The target is a YwqK family antitoxin from a toxin-antitoxin system of Nocardia.

Target sequence: MKRIDLAVDAVSYADDQRLEHDGEPFTGEVVEQVGGQLVSQQFYVDGIAHGPEREWWADGGRKAEGEMRHGMPVGVHRFWHRNGQLAEEREFDDAGRMIRRRKWDENGDPVEIAAGRRARRGI

Starting nanobody, numbered sequentially along its chain: QVQLQESGGGLVQAGGSLRLSCAASGNDIYYFAMGWYRQAPGKEREFVAGIQSFTTVYADSVKGRFTISRDNAKNTVYLQMNSLKPEDTAVYYCAAADFARGKTYWGQGTQVTVSS

Modelled complex:
Amino acid sequence: MKRIDLAVDAVSYADDQRLEHDGEPFTGEVVEQVGGQLVSQQFYVDGIAHGPEREWWADGGRKAEGEMRHGMPVGVHRFWHRNGQLAEEREFDDAGRMIRRRKWDENGDPVEIAAGRRARRGI
Amino acid sequence: QVQLQESGGGLVQAGGSLRLSCAASGNDIYYFAMGWYRQAPGKEREFVAGIQSFTTVYADSVKGRFTISRDNAKNTVYLQMNSLKPEDTAVYYCAAADFARGKTYWGQGTQVTVSS
């Protein structure tokens, strides 16, 4: 599997926003590192995000996790506060629609958001 | 389906800054690939910056000078443009890609003019 590093490799998006490297749609792993610390990781098929995606804080703590399928978020995407406390969950159906969202503050206490049984705009 | 409206363009001196906005309606910007493109007179449209989920990508010509960001609460994507050069003069377009449906939605563009 090919790997590119956003800090050093030249990349662009085509007009349809497929990721390109060396003039072609990219298939493989895309990472970003800051000071040798991995801060993002994602996977592409034919220039379209497909597979797990992850972000880390600069100290190496997890920041975000999710999965993409053909450019859409699917399943549960999770976000963490810098202190390691879960901050947000967003659940997506197979069409990429957000169907549930929950948030917590840095103490792990729930944060109120508009109640709903089906997805609304993810803000 | 999503509608995009750019704003924030204008005339600026070289070395200056502008912040472009792309307000989206009709759908949530979180799960589109969102991008800024530009087209100078007599040139083909070129990629400037993109954001999808938590990942940003920049054209080499703008790295370190331009920053893409989004505010999910306002359903808006921004392009902060610093250290502007005359070569940045162009119409700037916002785009949203829906790969599942094979569609890309475009705004109408905002003019940025950088004078020396």

All structures and binding effects described here are computed rather than measured.

The first candidate carries V57I in the binder's CDR2, and its predicted affinity is higher than that of the starting design. Valine rests against target V11, Y13 and L19, whereas isoleucine keeps Y13 and trades the others for L6. The extra carbon probably helps the side chain reach across this largely nonpolar patch. The candidate becomes the baseline.

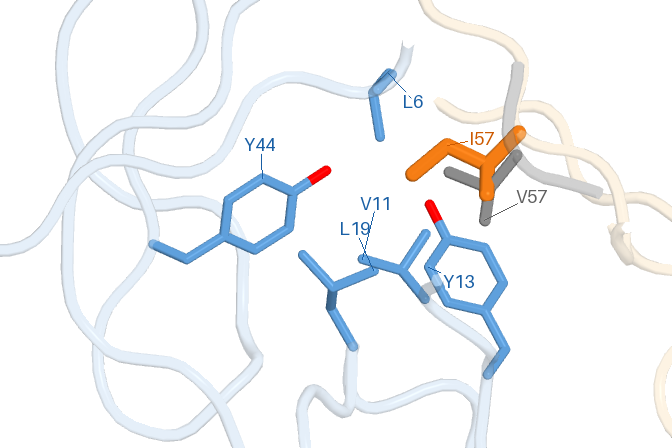
V57I beside target L6, V11, Y13 and L19, with the old side chain gray, the new one orange and target residues blue. The close-ups each come from a single predicted structure, whose polar contacts are dashed; a bond that most other predictions lack is treated as absent in the text.

The replacement F99Y, in CDR3, is computed to be unfavorable. Phenylalanine nestles among target D16, Q17, R18, I48, H70 and G71. Tyrosine adds a hydrogen bond to the Q17 backbone but packs only with Q17, I48 and G71, and binder A95 loses its backbone hydrogen bond to target Q17. In this loop, accommodating the hydroxyl seems to cost more than it returns.

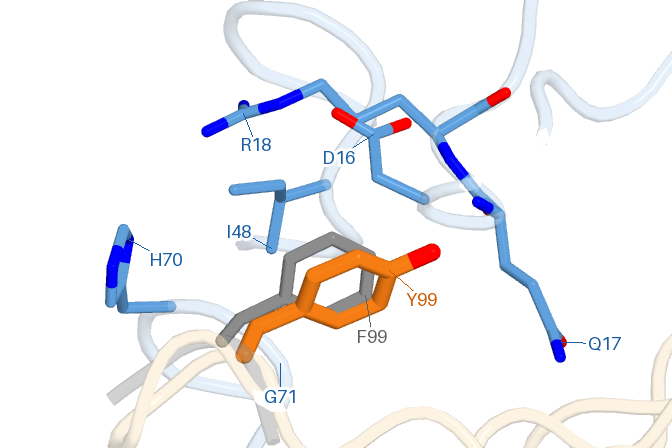
F99Y among target D16, Q17, R18, I48, H70 and G71.

With F99I and A100V together in CDR3, predicted binding is much weaker. Isoleucine retains only target Q17 and I48, while valine meets target M72 just as alanine does. In CDR1, binder Y30 also loses target P73 and H77, and binder Y31 loses M72. Removal of the broad ring is a plausible cause, although the paired replacements cannot be judged separately.

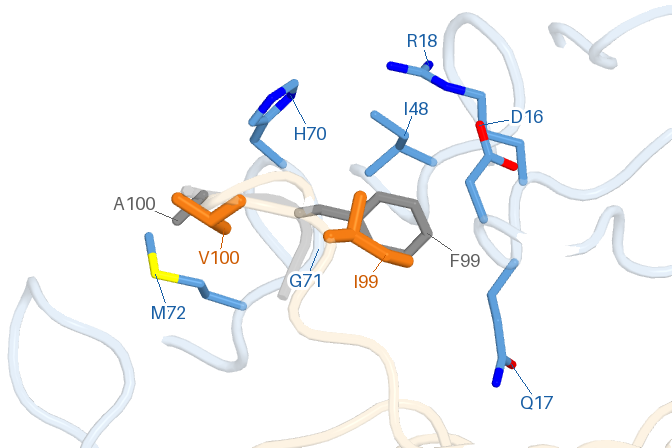
F99I and A100V with target Q17, I48, G71 and M72.

F99L on its own comes out behind in the prediction. Leucine likewise reaches only target Q17 and I48, and binder Y30 parts from target P73. Hydrophobic character alone appears insufficient at position 99, where a flat ring covers surface that a branched aliphatic chain misses.

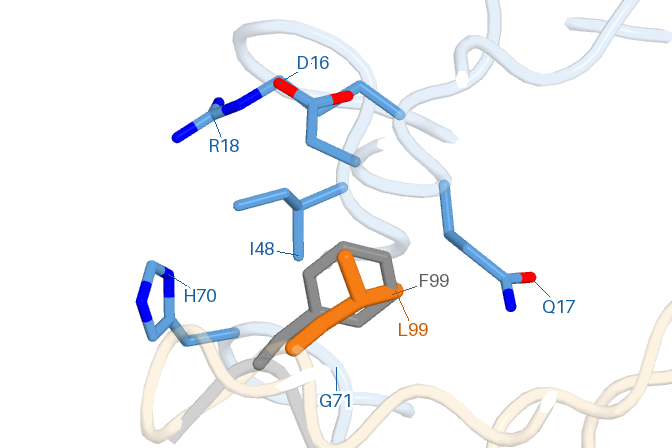
F99L beside target Q17, R18, I48 and H70.

Combining Y30L in CDR1 with F99N makes predicted affinity far lower. Binder Y30 lies against target P73, R90 and F92 and hydrogen bonds to H77, but leucine merely grazes R90. The small, polar asparagine at 99 keeps only target I48. Binder Y31 exchanges target M72 for F92, which apparently does little to offset the removal of both rings.

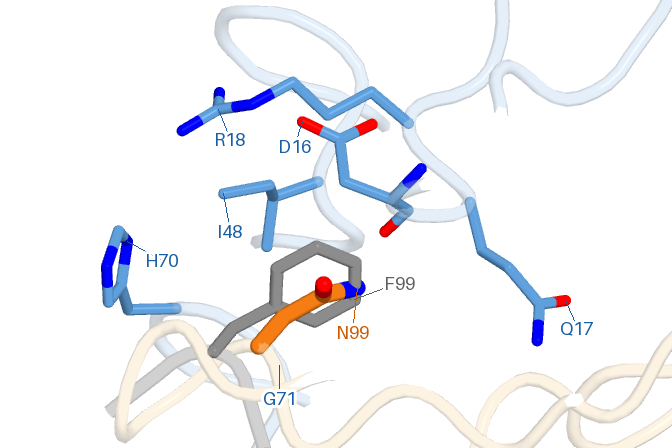
F99N with target D16, Q17, R18 and I48.

Next, Q52S in CDR2 is computed to be strongly unfavorable. Glutamine contacts target M68 and hydrogen bonds to the backbone of G71, whereas serine makes no lasting contact. The losses extend to other loops, including the packing of binder A33 with target Q17 and of binder F99 with target D16. Serine is polar too, but is probably too short to span the gap.

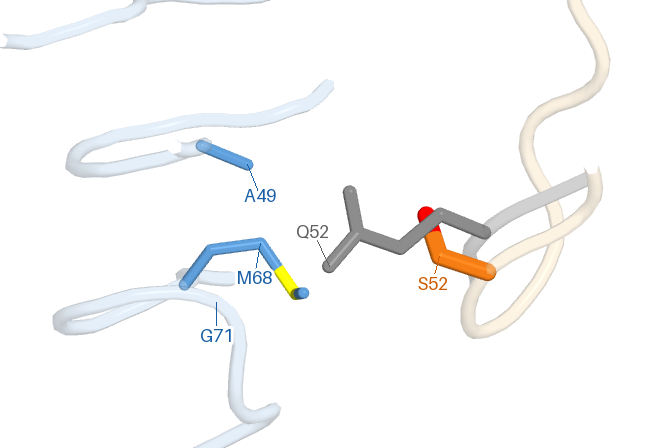
Q52S near target A49, M68 and G71.

The CDR1 pair D28G and Y31R leaves predicted binding about the same. Glycine gives up only a marginal contact with target M98, and arginine keeps target G96 while exchanging M72 for R97. Binder Y30 moves from target P73, H77 and R90 to R97 and M98, hydrogen bonding to the latter's backbone. Gains and losses seem to cancel, and the baseline still carries V57I alone.

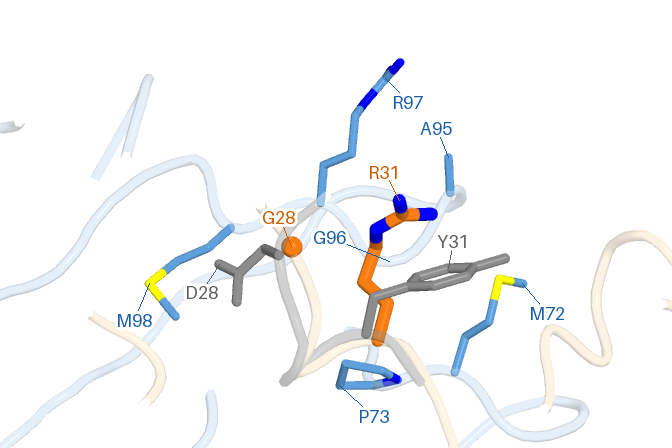
Y31R and D28G with target M72, G96, R97 and M98.

A candidate with A33Q in CDR1 and S53Y in CDR2 comes out level in the prediction. Glutamine preserves alanine's contacts with target Q17, adds a hydrogen bond to that residue's backbone and reaches Y13. Tyrosine trades serine's hydrogen bond to target E53 for one to H77 and settles against H77, F79 and F92. Binder Y30 meanwhile loses target H77 and P73, so the new ring may largely take over an existing role. Neither replacement is kept.

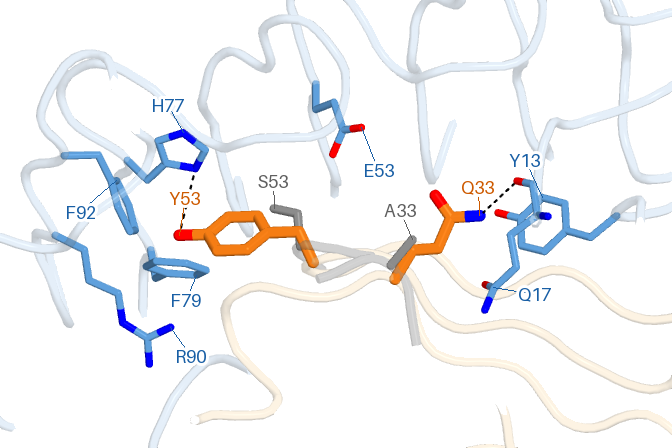
S53Y and A33Q with target Y13, Q17, E53, H77, F79 and F92.

For T104I in CDR3, predicted affinity is lower. Threonine lightly brushes target D15 and D16, and isoleucine makes firmer contact with D16. Closer contact need not help: a nonpolar group may shield a carboxylate from water without offering it a hydrogen bond.

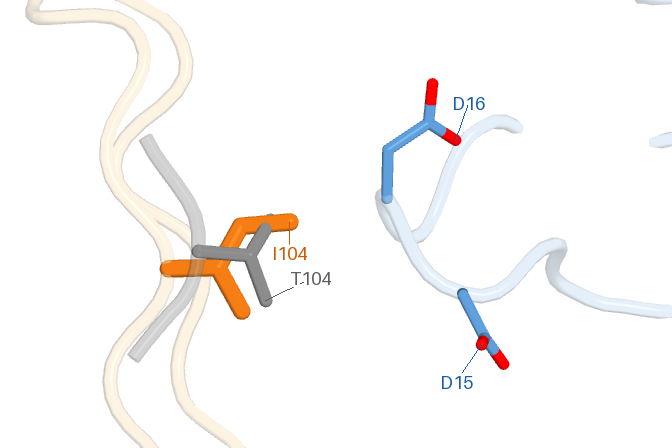
T104I next to target D15 and D16.

Introducing G35D in CDR1 together with T104D puts the candidate far behind in the prediction. No reliable binding arrangement emerges, so the new contacts are unknown. In the baseline, binder G35 sits at the edge of target Q17, and binder T104 is close to target D15 and D16. Added negative charge near this acidic stretch could be repelled, but that is an inference from the old structure.

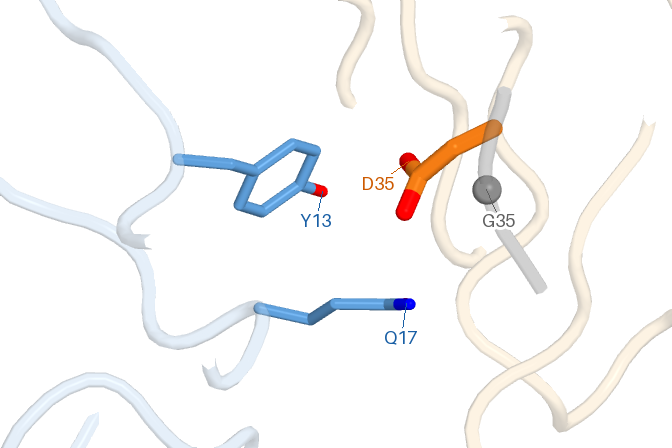
G35D with target Y13 and Q17.

The single replacement G35Y gives weaker predicted binding. The ring fits against target Y13 and Q17, and binder Y37 and T104 gain hydrogen bonds to Q17. However, binder A33 loses both its backbone hydrogen bond and its packing with that residue, and Y37 no longer packs with it. Glycine may be useful here for the room it leaves around target Q17.

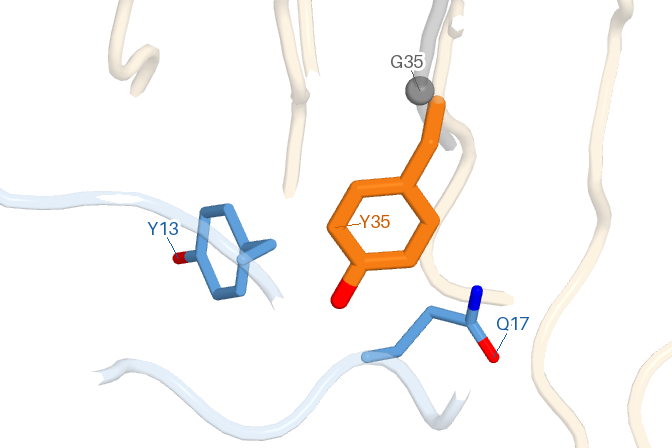
G35Y beside target Y13 and Q17.

In CDR1, Y31F is computed to be unfavorable. The ring stays on target G96 and moves from M72 to P73, while binder Q52 loses its hydrogen bond to the target G71 backbone. The deleted hydroxyl has no hydrogen bond to the target in the baseline, so the penalty may be indirect, arising from the disturbance at Q52.

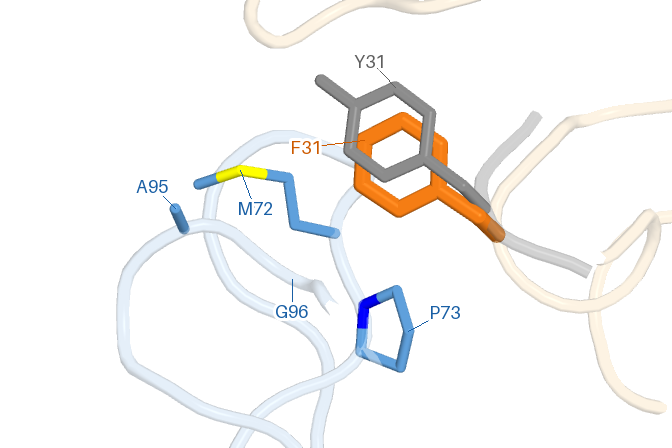
Y31F near target M72, P73 and G96.

Removing the same side chain altogether, with Y31G, leaves predicted affinity essentially unchanged. Glycine only skims target M68, G71 and P73. Binder I57 gains target V11 and S12, while binder Y30 loses P73 and binder F54 loses E65 and F79. The ring seems dispensable in this arrangement, though the contacts do not clearly explain why glycine fares better than phenylalanine. The baseline keeps Y31.

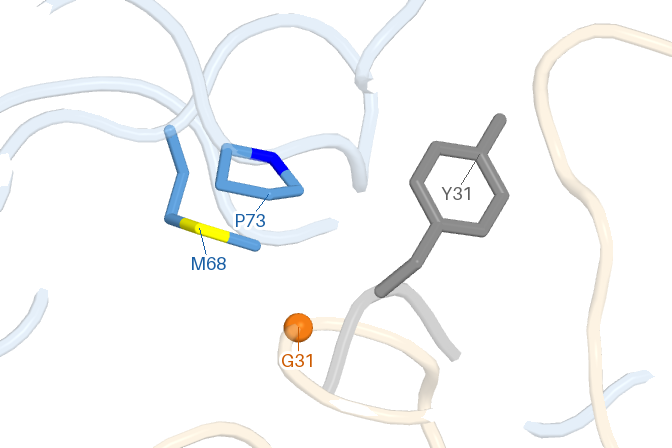
Y31G near target M68 and P73, with the old binder laid onto the new pose.

When A97G and F99Y are made together in CDR3, predicted binding is much stronger. Alanine's packing with target Q17 gives way to a hydrogen bond from the glycine backbone. Tyrosine now hydrogen bonds to the backbone of target D16, Q17 and R18 while lying against Q17, I48 and G71. The whole binder shifts: its Y31 gains target M68, P73 and a hydrogen bond to H77, as its Y30 leaves P73, H77 and R90.

Since F99Y alone is computed to be unfavorable, A97G makes the difference in the tyrosine background, perhaps by giving the loop the room or flexibility to seat the hydroxyl. Glycine is not tested alone, so its independent value is unknown. Both replacements join V57I in the baseline.

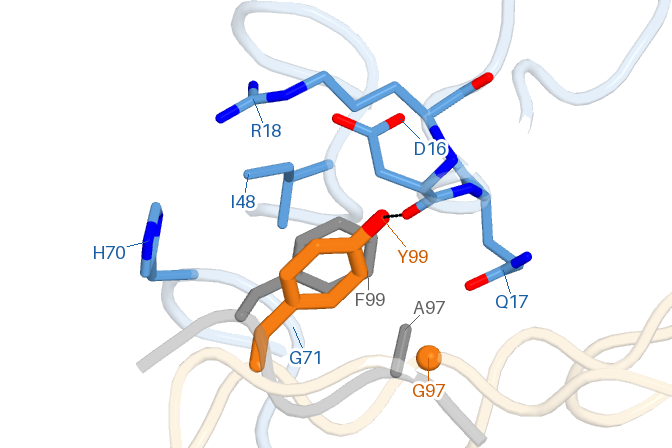
F99Y and A97G among target D16, Q17, R18, I48 and G71.

Against this baseline, Y31K has far lower predicted affinity. Tyrosine now contacts target M68, P73, H77 and F92 and hydrogen bonds to H77. Lysine forfeits these and brings its positive charge near target R97; the binder shifts, and its framework Y37 loses a hydrogen bond to target Q17. Repulsion may contribute, but the earlier tolerance of arginine, alongside D28G, and of glycine suggests that the ring matters more in its new setting.

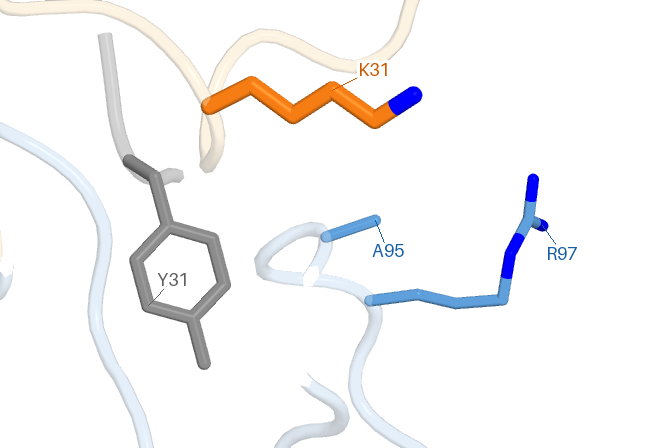
Y31K near target A95 and R97, with the old binder laid onto the new pose.

The Q52N candidate comes out behind in the prediction. In this baseline, glutamine only loosely approaches target Y13, Q42, Y44, A49 and M68. Asparagine hydrogen bonds to Y13, Q42 and Y44, and binder T55 gains target L6. These apparent gains do not explain the result, although both shorter side chains tried at 52 are disfavored.

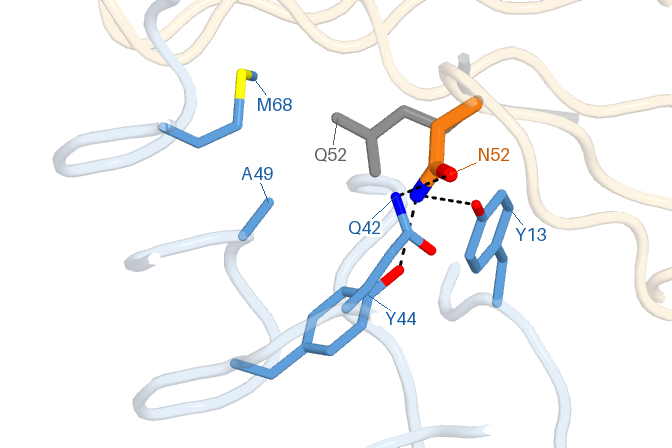
Q52N among target Y13, Q42, Y44, A49 and M68.

T55I, also in CDR2, is computed to be roughly neutral. Threonine's hydrogen bond to target Q42 is exchanged for nonpolar contact with L6 and Q42. The two kinds of interaction appear to be of similar worth here, and threonine stays.

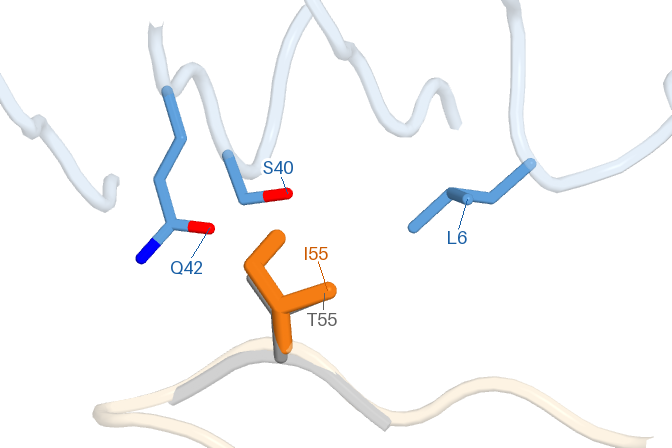
T55I beside target L6, S40 and Q42.

With the CDR2 replacements G50I and F54H, predicted binding is far weaker. Isoleucine presses against target Y13 and Q17, where glycine scarcely reaches Y13. Phenylalanine spreads over target strand residues S40, Q42, E53, R54, E55 and A64; histidine keeps only E55 and A64 and adds F79. The binder shifts, and its Y31 loses target M68 and P73. Crowding at 50, a smaller and more polar ring at 54, or both could be responsible.

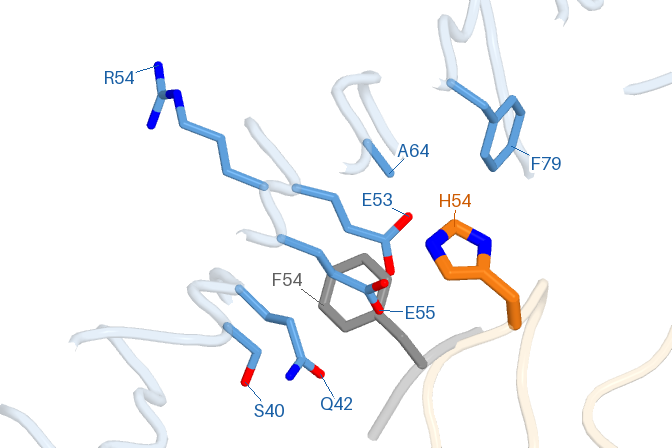
F54H with target S40, Q42, E53, R54, E55, A64 and F79.

The best design overall carries V57I, A97G and F99Y. Its predicted affinity is far higher than that of the starting nanobody, and its interface is modelled with confidence.

Final sequence: QVQLQESGGGLVQAGGSLRLSCAASGNDIYYFAMGWYRQAPGKEREFVAGIQSFTTIYADSVKGRFTISRDNAKNTVYLQMNSLKPEDTAVYYCAAGDYARGKTYWGQGTQVTVSS

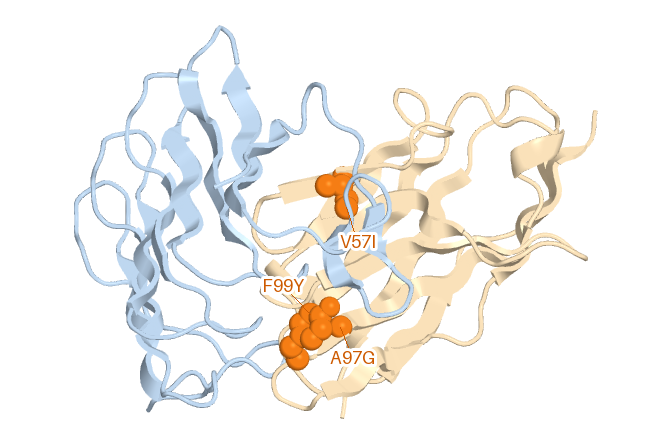
The final complex, with the target pale blue, the binder pale orange and the replacements V57I, A97G and F99Y as orange spheres.

The predictions favor a binder that surrounds target Q17 and hydrogen bonds to the neighboring backbone. Binder Y99 does this when paired with G97, supported by A33, Y37 and T104. Framework residues, never varied here, complete that side: binder R45 forms a salt bridge with target D15, W106 lies against the same aspartate, and F47 covers target S12 and Y13.

Elsewhere, the favored binder has isoleucine at 57 for the nonpolar patch around target L6 and Y13, and tyrosine at 31 for target M68, P73, H77 and F92. It retains phenylalanine at 54 across the target's strands and the full length of glutamine at 52, while position 55 accepts threonine or isoleucine.

The predictions disfavor nonaromatic side chains at binder position 99, tyrosine there without G97, shorter side chains at 52, a bulky ring at 35, isoleucine at 104 and lysine at 31 in the final arrangement. They also argue against pairing isoleucine at 50 with histidine at 54, and against placing aspartates at both 35 and 104, near the target's acidic D15 and D16.